# Fitting a minibinder to a mixed polar and hydrophobic site on an N-acetyltransferase

A surface that mixes hydrophobic side chains with acidic and basic ones poses an awkward problem: a binder has to cover the greasy parts while compensating any charges it takes out of water. The site on this Parashewanella N-acetyltransferase was such a surface, and the binder was a 68-residue miniprotein. All structures and binding effects here came from computation rather than experiment.

Target sequence: MPDLMYREAKTQDWNFINLLNVNELKEHLNALWPYQNDRDQLSRIKRSKFYQCHSKIITYQDVDIGYISMKNTDTELVIEEFVLWYDDDEDEIATSVIEQLIIEPLTSGAQVISKARLNHPQIEVYERLGFRRYLETENRVYLRKII

Starting binder: HLSPKMKYLQEALKIANDFDEYLEKRGKSMYDAGVVWIVEPIPSDPNDPKAKEVLELYKKFLEEYKKQ

The two are predicted to dock like this:
Amino acid sequence: MPDLMYREAKTQDWNFINLLNVNELKEHLNALWPYQNDRDQLSRIKRSKFYQCHSKIITYQDVDIGYISMKNTDTELVIEEFVLWYDDDEDEIATSVIEQLIIEPLTSGAQVISKARLNHPQIEVYERLGFRRYLETENRVYLRKII
Amino acid sequence: HLSPKMKYLQEALKIANDFDEYLEKRGKSMYDAGVVWIVEPIPSDPNDPKAKEVLELYKKFLEEYKKQ
């Protein structure tokens, strides 16, 4: 993908990340409007999780279009969040991002975990890249690839 | 050359950043002030009738907060 670029997320990127992380925020905030303190607490929790991950901003044609948050454990790389907000060719962009940032840099034998909401279009992207479903909960699918 | 969806996101982002700047000039952040960026989700389709409503809600929230 020409013009696809990555940079480390900084504190200044929080508003962008927060706007894109709509589903998780919506789920909690729609129930909470009269309870301002609970909404403040949720924002603090999400901001804390942002600092616990290694996050990168995804840029296409000099426009920020998404982000990816990753966390290493002793045994695996976990893609905690991967969000794109783009009109065209989003699946092709998503494929290139996972190839360039996750698959290509990892050593053979490394394990990668990803997760998505049920029926999310990203599931198909992960499956085409060799991820296999290994756990499904009420609202999420977990996938795994061994590099 | 930005797509309509990306133009809409940039408008929402500008409002959020203006709010953060307002607080910063007063020695605060949204985190320190206990204020959460609280809005309806951004519609995926900028032509959705709710798209302008969401941006106006963002702007109204900022204007009301400034009156405190």

Each mutant was made from the best design so far, called the template, and compared with it. All replacements were in the binder.

## Mutant 1: I42V

I42 sat in the binder's second strand, with no assignable contacts because the starting design could not be placed reliably on the target. With I42V, computed binding went up, and the mutant became the template. V42 rested against target Q36. The shorter side chain may have fitted more easily, though that contact hardly explains the gain.

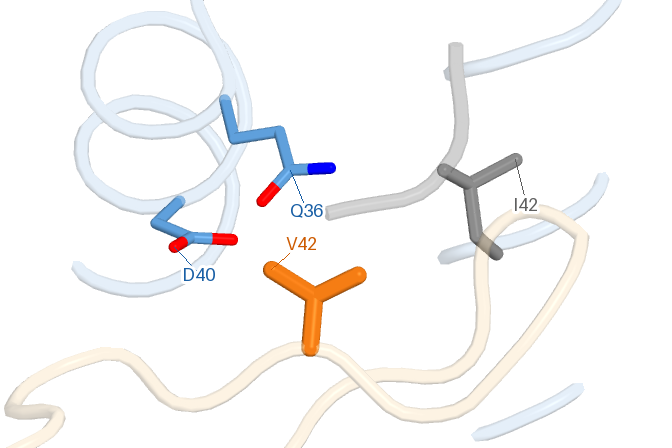
I42V near target Q36 and D40, with the old binder overlaid on the new pose, the old side chain gray, the new one orange and target residues blue. Throughout, dashed lines are the polar contacts of just the one model drawn; the discussion ignores those that don't recur across predictions.

## Mutant 2: K5E

K5, in the first helix, formed a salt bridge with target E27, lay against W85, Y86 and D87, and made a backbone hydrogen bond to D87. K5E came out behind in the prediction. No dependable binding mode emerged, plausibly because a carboxylate now faced two acidic target residues.

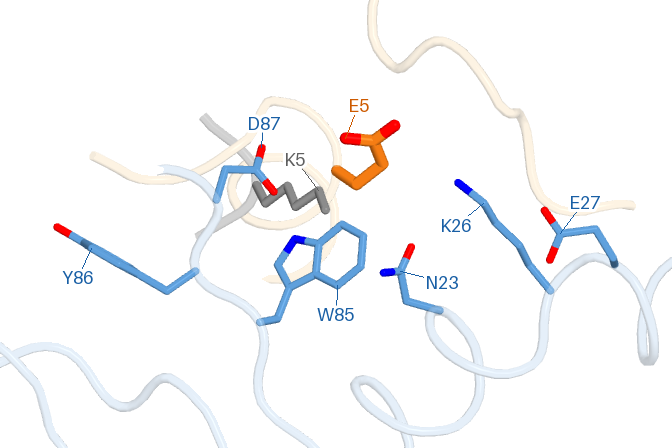
K5E with target E27, W85, Y86 and D87.

## Mutant 3: K5E and D32P

This mutant paired the same replacement of K5, the partner of target E27, with proline at loop residue D32, which had no consistent target contact. The modelled interaction got weaker. The binder's placement was again uncertain, so any stiffening of the loop apparently could not offset the charge reversal.

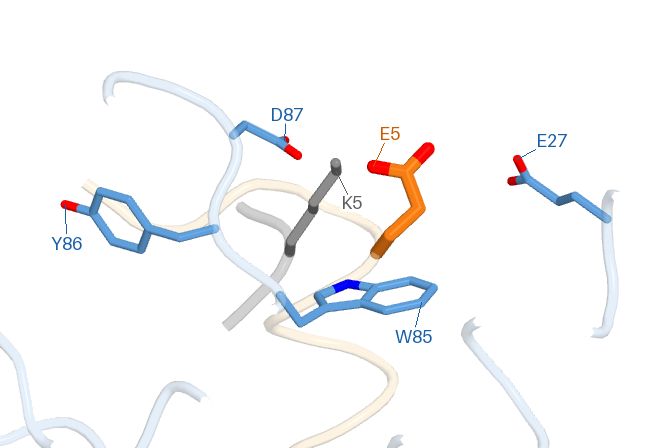
The double mutant's K5E beside target E27, W85, Y86 and D87.

## Mutant 4: L9V

L9, on the first helix, nestled against target F16, L19 and W85. Shortening it to valine was predicted to diminish binding. The complex became poorly defined. Valine probably reached less far into this hydrophobic patch, and it is also a poorer helix former.

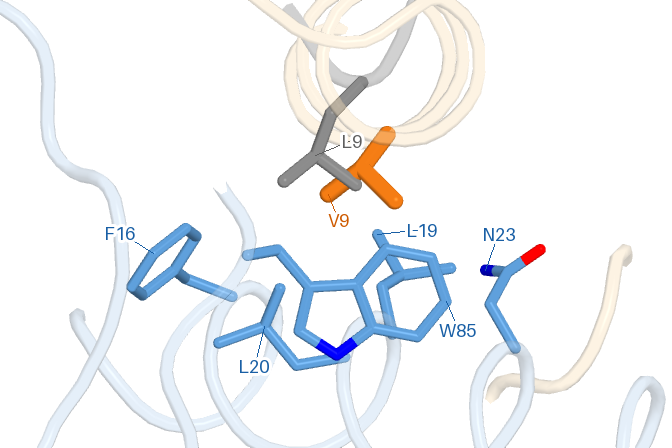
L9V facing target F16, L19, L20, N23 and W85.

## Mutant 5: M6F and V35Q

M6 in the first helix contacted target V63, I65, W85 and Y86, whereas V35 in the first strand had no regular partner. Computed binding went down sharply, and no trustworthy pose remained. A rigid ring may not fit where flexible methionine did, but the effect of V35Q could not be separated.

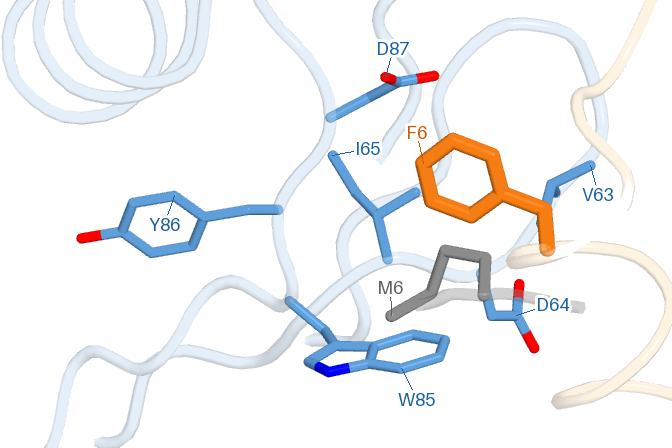
M6F among target V63, I65, W85 and Y86.

## Mutant 6: L13F and S44P

Helical L13 leaned on target N15, F16 and L19, while the binder's loop residue S44 only grazed target D40. The pair came out far behind in the prediction, without a settled docking position. Crowding by phenylalanine or a backbone restriction from proline could each have been responsible.

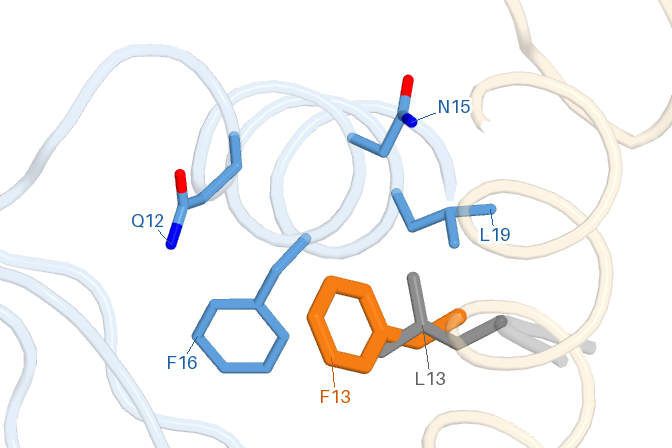
L13F next to target Q12, N15, F16 and L19.

## Mutant 7: G34R

G34 lay in a binder loop and made no lasting contact with the target. G34R was predicted to boost binding and joined I42V in the template. R34 lay against target D40 and formed a salt bridge with it. Binder Y31 also gained a hydrogen bond to target R44, and binder W37 a backbone hydrogen bond to target N18, suggesting that anchoring the loop helped seat its neighbours.

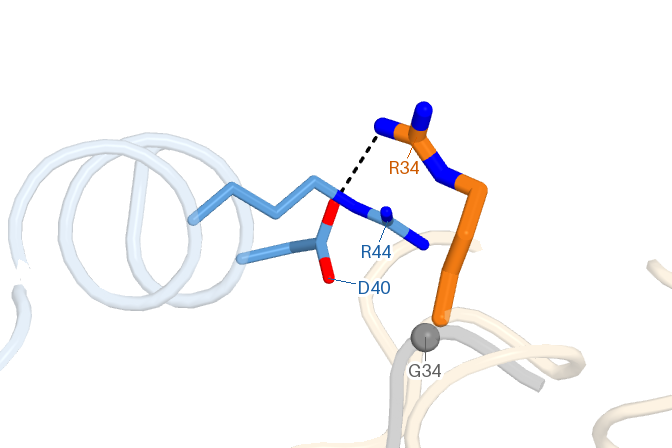
G34R with target D40 and R44, the old binder superposed on the new pose.

## Mutant 8: W37F

Besides its backbone bond to target N18, W37 in the first strand covered target L19. With phenylalanine there, the modelled interaction got much weaker. The binder shifted, F37 merely brushed target N18 and L25, and binder K5 and M6 lost their respective salt bridge to E27 and contact with V63. The larger indole probably helped hold the whole interface in register.

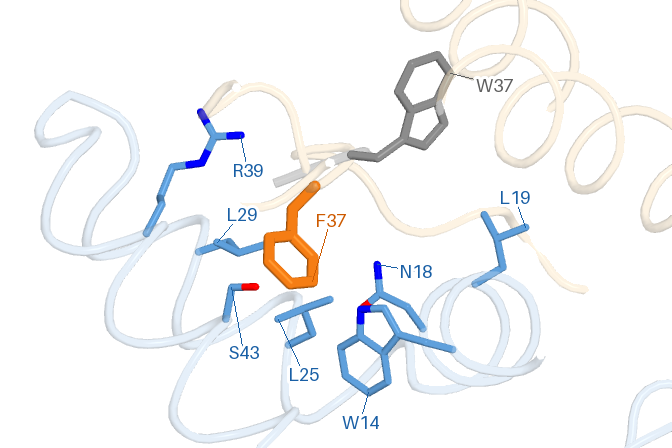
W37F amid target residues including N18, L19 and L25.

## Mutant 9: A12S

A12 in the first helix touched target L19. Computed binding went down with serine. S12 still met L19, while binder K5 traded its contacts with target Y86 and its backbone bond to D87 for a salt bridge with D87. A hydroxyl likely suited the leucine surface less well than a plain methyl group.

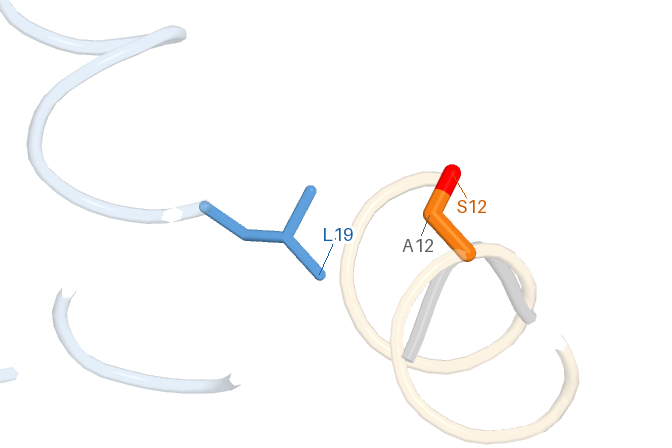
A12S opposite target L19.

## Mutant 10: K5L

In this template K5 paired with target E27, lay along W85, Y86 and D87, and hydrogen-bonded to the last two. K5L was predicted to diminish binding greatly, and the binder could no longer be positioned with confidence. Together with K5E, this suggested that the site needed lysine's positive tip as well as its hydrocarbon stem.

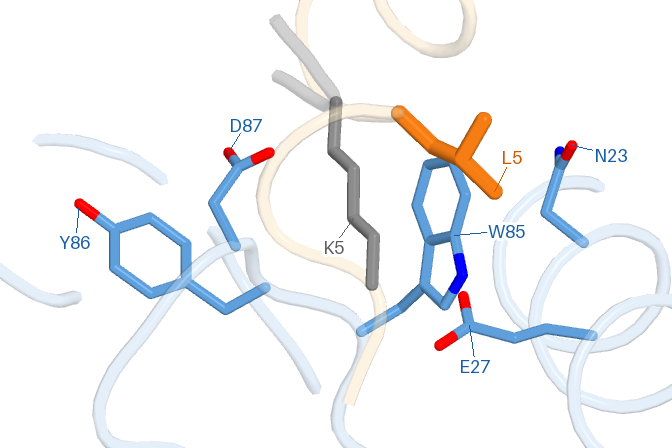
K5L laid onto the earlier design's pose, near target E27, W85, Y86 and D87.

## Mutant 11: L13S and V36M

L13 contacted target N15, F16 and L19, and V36 in the first strand met target D40. This combination came out far behind in the prediction. The binder adopted a different pose, with S13 against target W85 and M36 touching target L29 and making a backbone hydrogen bond to K26. Losing a hydrophobic anchor may have released the helix, although neither replacement was tested alone.

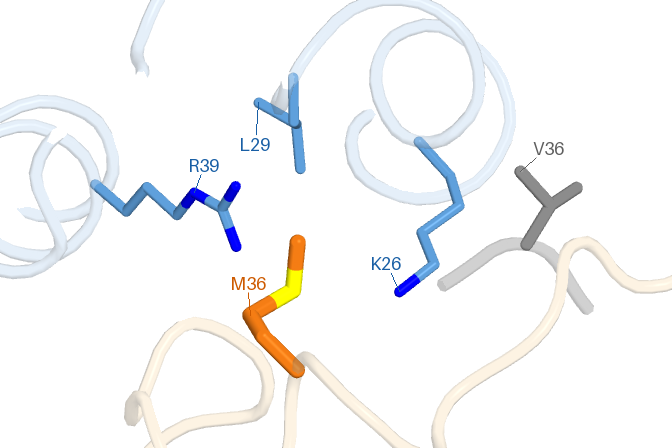
V36M with target K26, L29 and R39, the old binder overlaid on the new pose.

## Mutant 12: R34K

R34 held the loop's salt bridge to target D40. On its replacement by lysine, the modelled interaction got weaker. K34 only skimmed target R44, and binder Y31 lost its packing and hydrogen bonds to R44, though binder A16 picked up target N15. Positive charge alone seemed insufficient, perhaps because lysine lacked arginine's reach and hydrogen-bonding geometry.

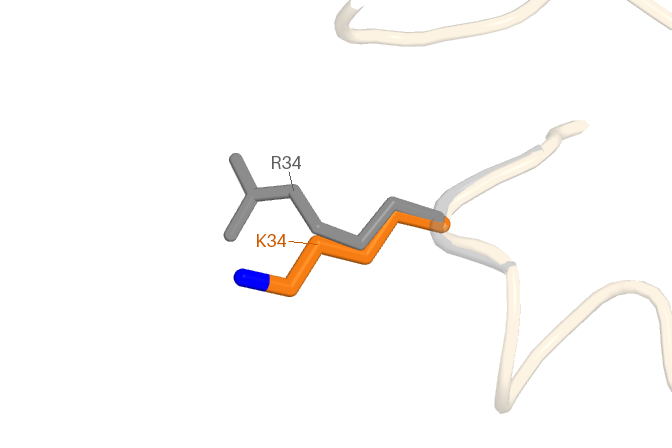
R34K, with the old binder superposed on the new pose.

## Mutant 13: L13V

L13 still sat against target N15, F16 and L19. With L13V, computed binding went up markedly, and the replacement was carried forward. V13 kept F16 and L19, while binder L9 gained target L20 and binder A16 gained target N15. Near the start of the helix, S3 lost its packing on target D87, K5 its backbone bond to D87, and M6 its contact with target W85.

A smaller but still hydrophobic side chain may have let the helix settle more snugly. That would fit the results with bulky phenylalanine and polar serine here, though both came with a second replacement.

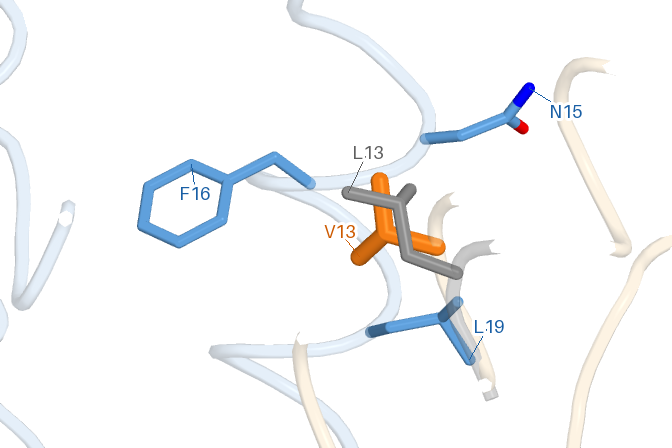
L13V against target N15, F16 and L19.

## Mutant 14: R34G and I38V

R34 bridged to target D40 while lying close to the like charge of target R44, and loop residue I38 contacted target V22 and P34. The two replacements were predicted to diminish binding substantially. G34 had no persistent partner, V38 met target R39, and binder Y31 lost its hold on R44. Removing the loop's anchor probably contributed, given mutant 7, but I38V may have added to the loss.

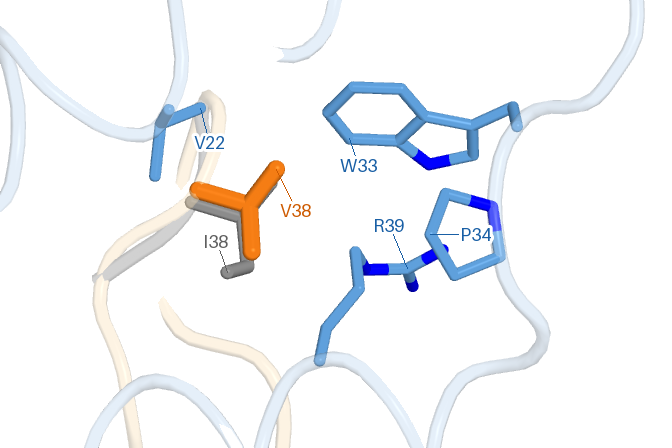
I38V with target V22, W33, P34 and R39.

## Mutant 15: Y8F and R34D

Y8 in the first helix made only glancing contact with target N23, while R34 paired with target D40 close to R44. The mutant came out ahead in the prediction, and both replacements entered the template.

F8 remained peripheral. D34 formed salt bridges with target R44 and R47, plus a backbone hydrogen bond to R44. Binder Y31 left R44 for target Y51, V35 gained a backbone hydrogen bond to R47, and V36 came against R44. Aspartate plausibly turned a nearby repulsion into attraction, so the loop could use either charge by finding different partners. A contribution from Y8F could not be excluded.

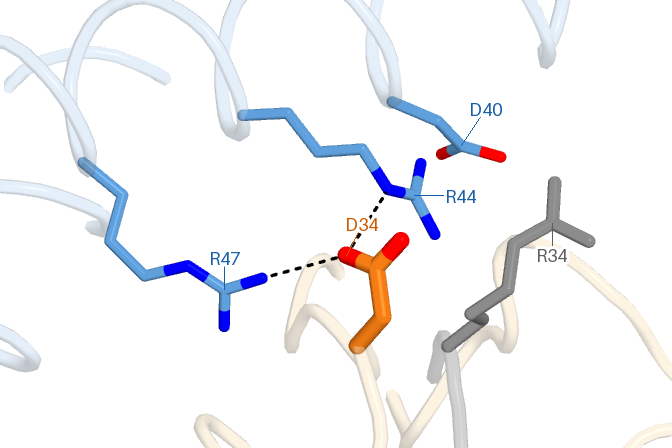
R34D beside target D40, R44 and R47.

## Mutant 16: P43Y

P43 in the second strand scarcely reached target R44. With tyrosine, computed binding went down steeply. Y43 found no stable partner, and binder V13, Y31 and V35 lost contacts with target N15, Y51 and R47, respectively. Proline's role was probably to shape the backbone that presented other residues.

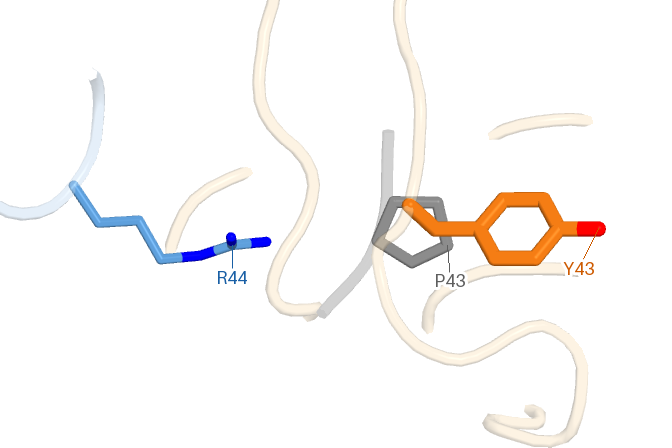
P43Y near target R44.

## Mutant 17: L9I

L9 by now lay among target F16, L19, L20 and W85. Its isomer isoleucine made the modelled interaction weaker. I9 kept those partners and added target N23. Binder S3, M6 and I38 gained contacts, but K5 lost target Y86 and M6 lost target V63. The contacts gave no clear explanation, though this result and L9V together suggested that beta branching fitted poorly here.

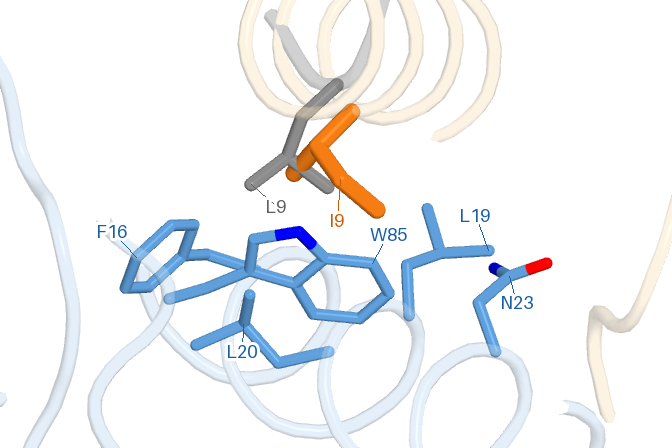
L9I among target F16, L19, L20, N23 and W85.

## Mutant 18: N17Y and P43G

N17 in the first helix hydrogen-bonded to target N15, and P43 lightly touched target R44. The mutant came out far behind in the prediction, with no reliable bound arrangement. Tyrosine may have disrupted a compact polar contact, glycine may have loosened the strand, or both.

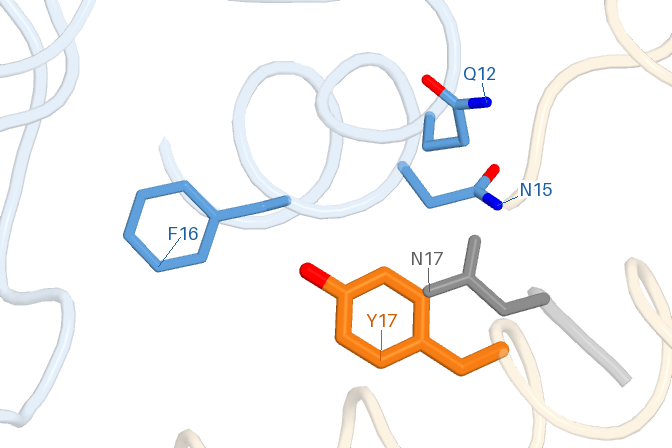
N17Y beside target Q12, N15 and F16.

## The resulting design

The best design was mutant 15, which carried Y8F, L13V, G34D and I42V relative to the start. It came out far ahead of the starting binder in the prediction, with a confidently modelled interface.

Final binder: HLSPKMKFLQEAVKIANDFDEYLEKRGKSMYDADVVWIVEPVPSDPNDPKAKEVLELYKKFLEEYKKQ

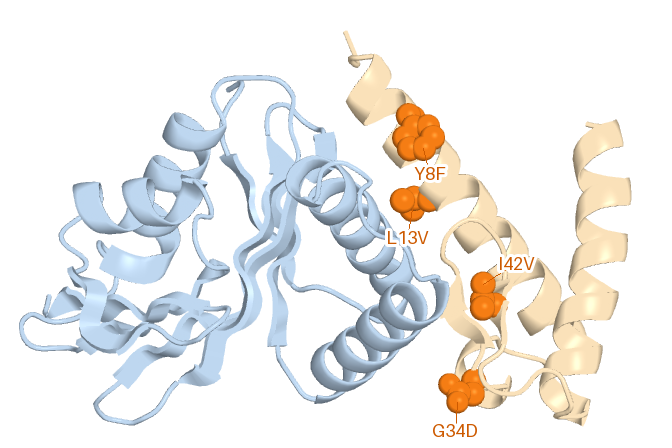
The whole final complex, with the target pale blue, the binder pale orange and side chains that differ from the start as orange spheres.

## What this target wants from a binder

The predictions favored a helix with carefully sized hydrophobic side chains: flexible M6 against target V63, I65 and Y86, leucine at 9 against target F16, L19, L20 and W85, and small, nonpolar A12 and V13 near target L19. Polar contacts flanked this strip, with binder K5 pairing with target E27 and binder N17 and D20 hydrogen-bonding to target N15.

Beyond the helix, they favored the large W37 ring over target L19, valine at 42, and a salt-bridging residue at 34, best of all aspartate facing target R44 and R47 (tested only alongside Y8F). Binder P43 appeared worth keeping despite its minimal contact.

The replacements to avoid, by these predictions, were those that removed the positive charge at binder position 5, put beta branching at 9, added a hydroxyl at 12, shrank the ring at 37, gave up proline at 43, or left position 34 without a charged partner.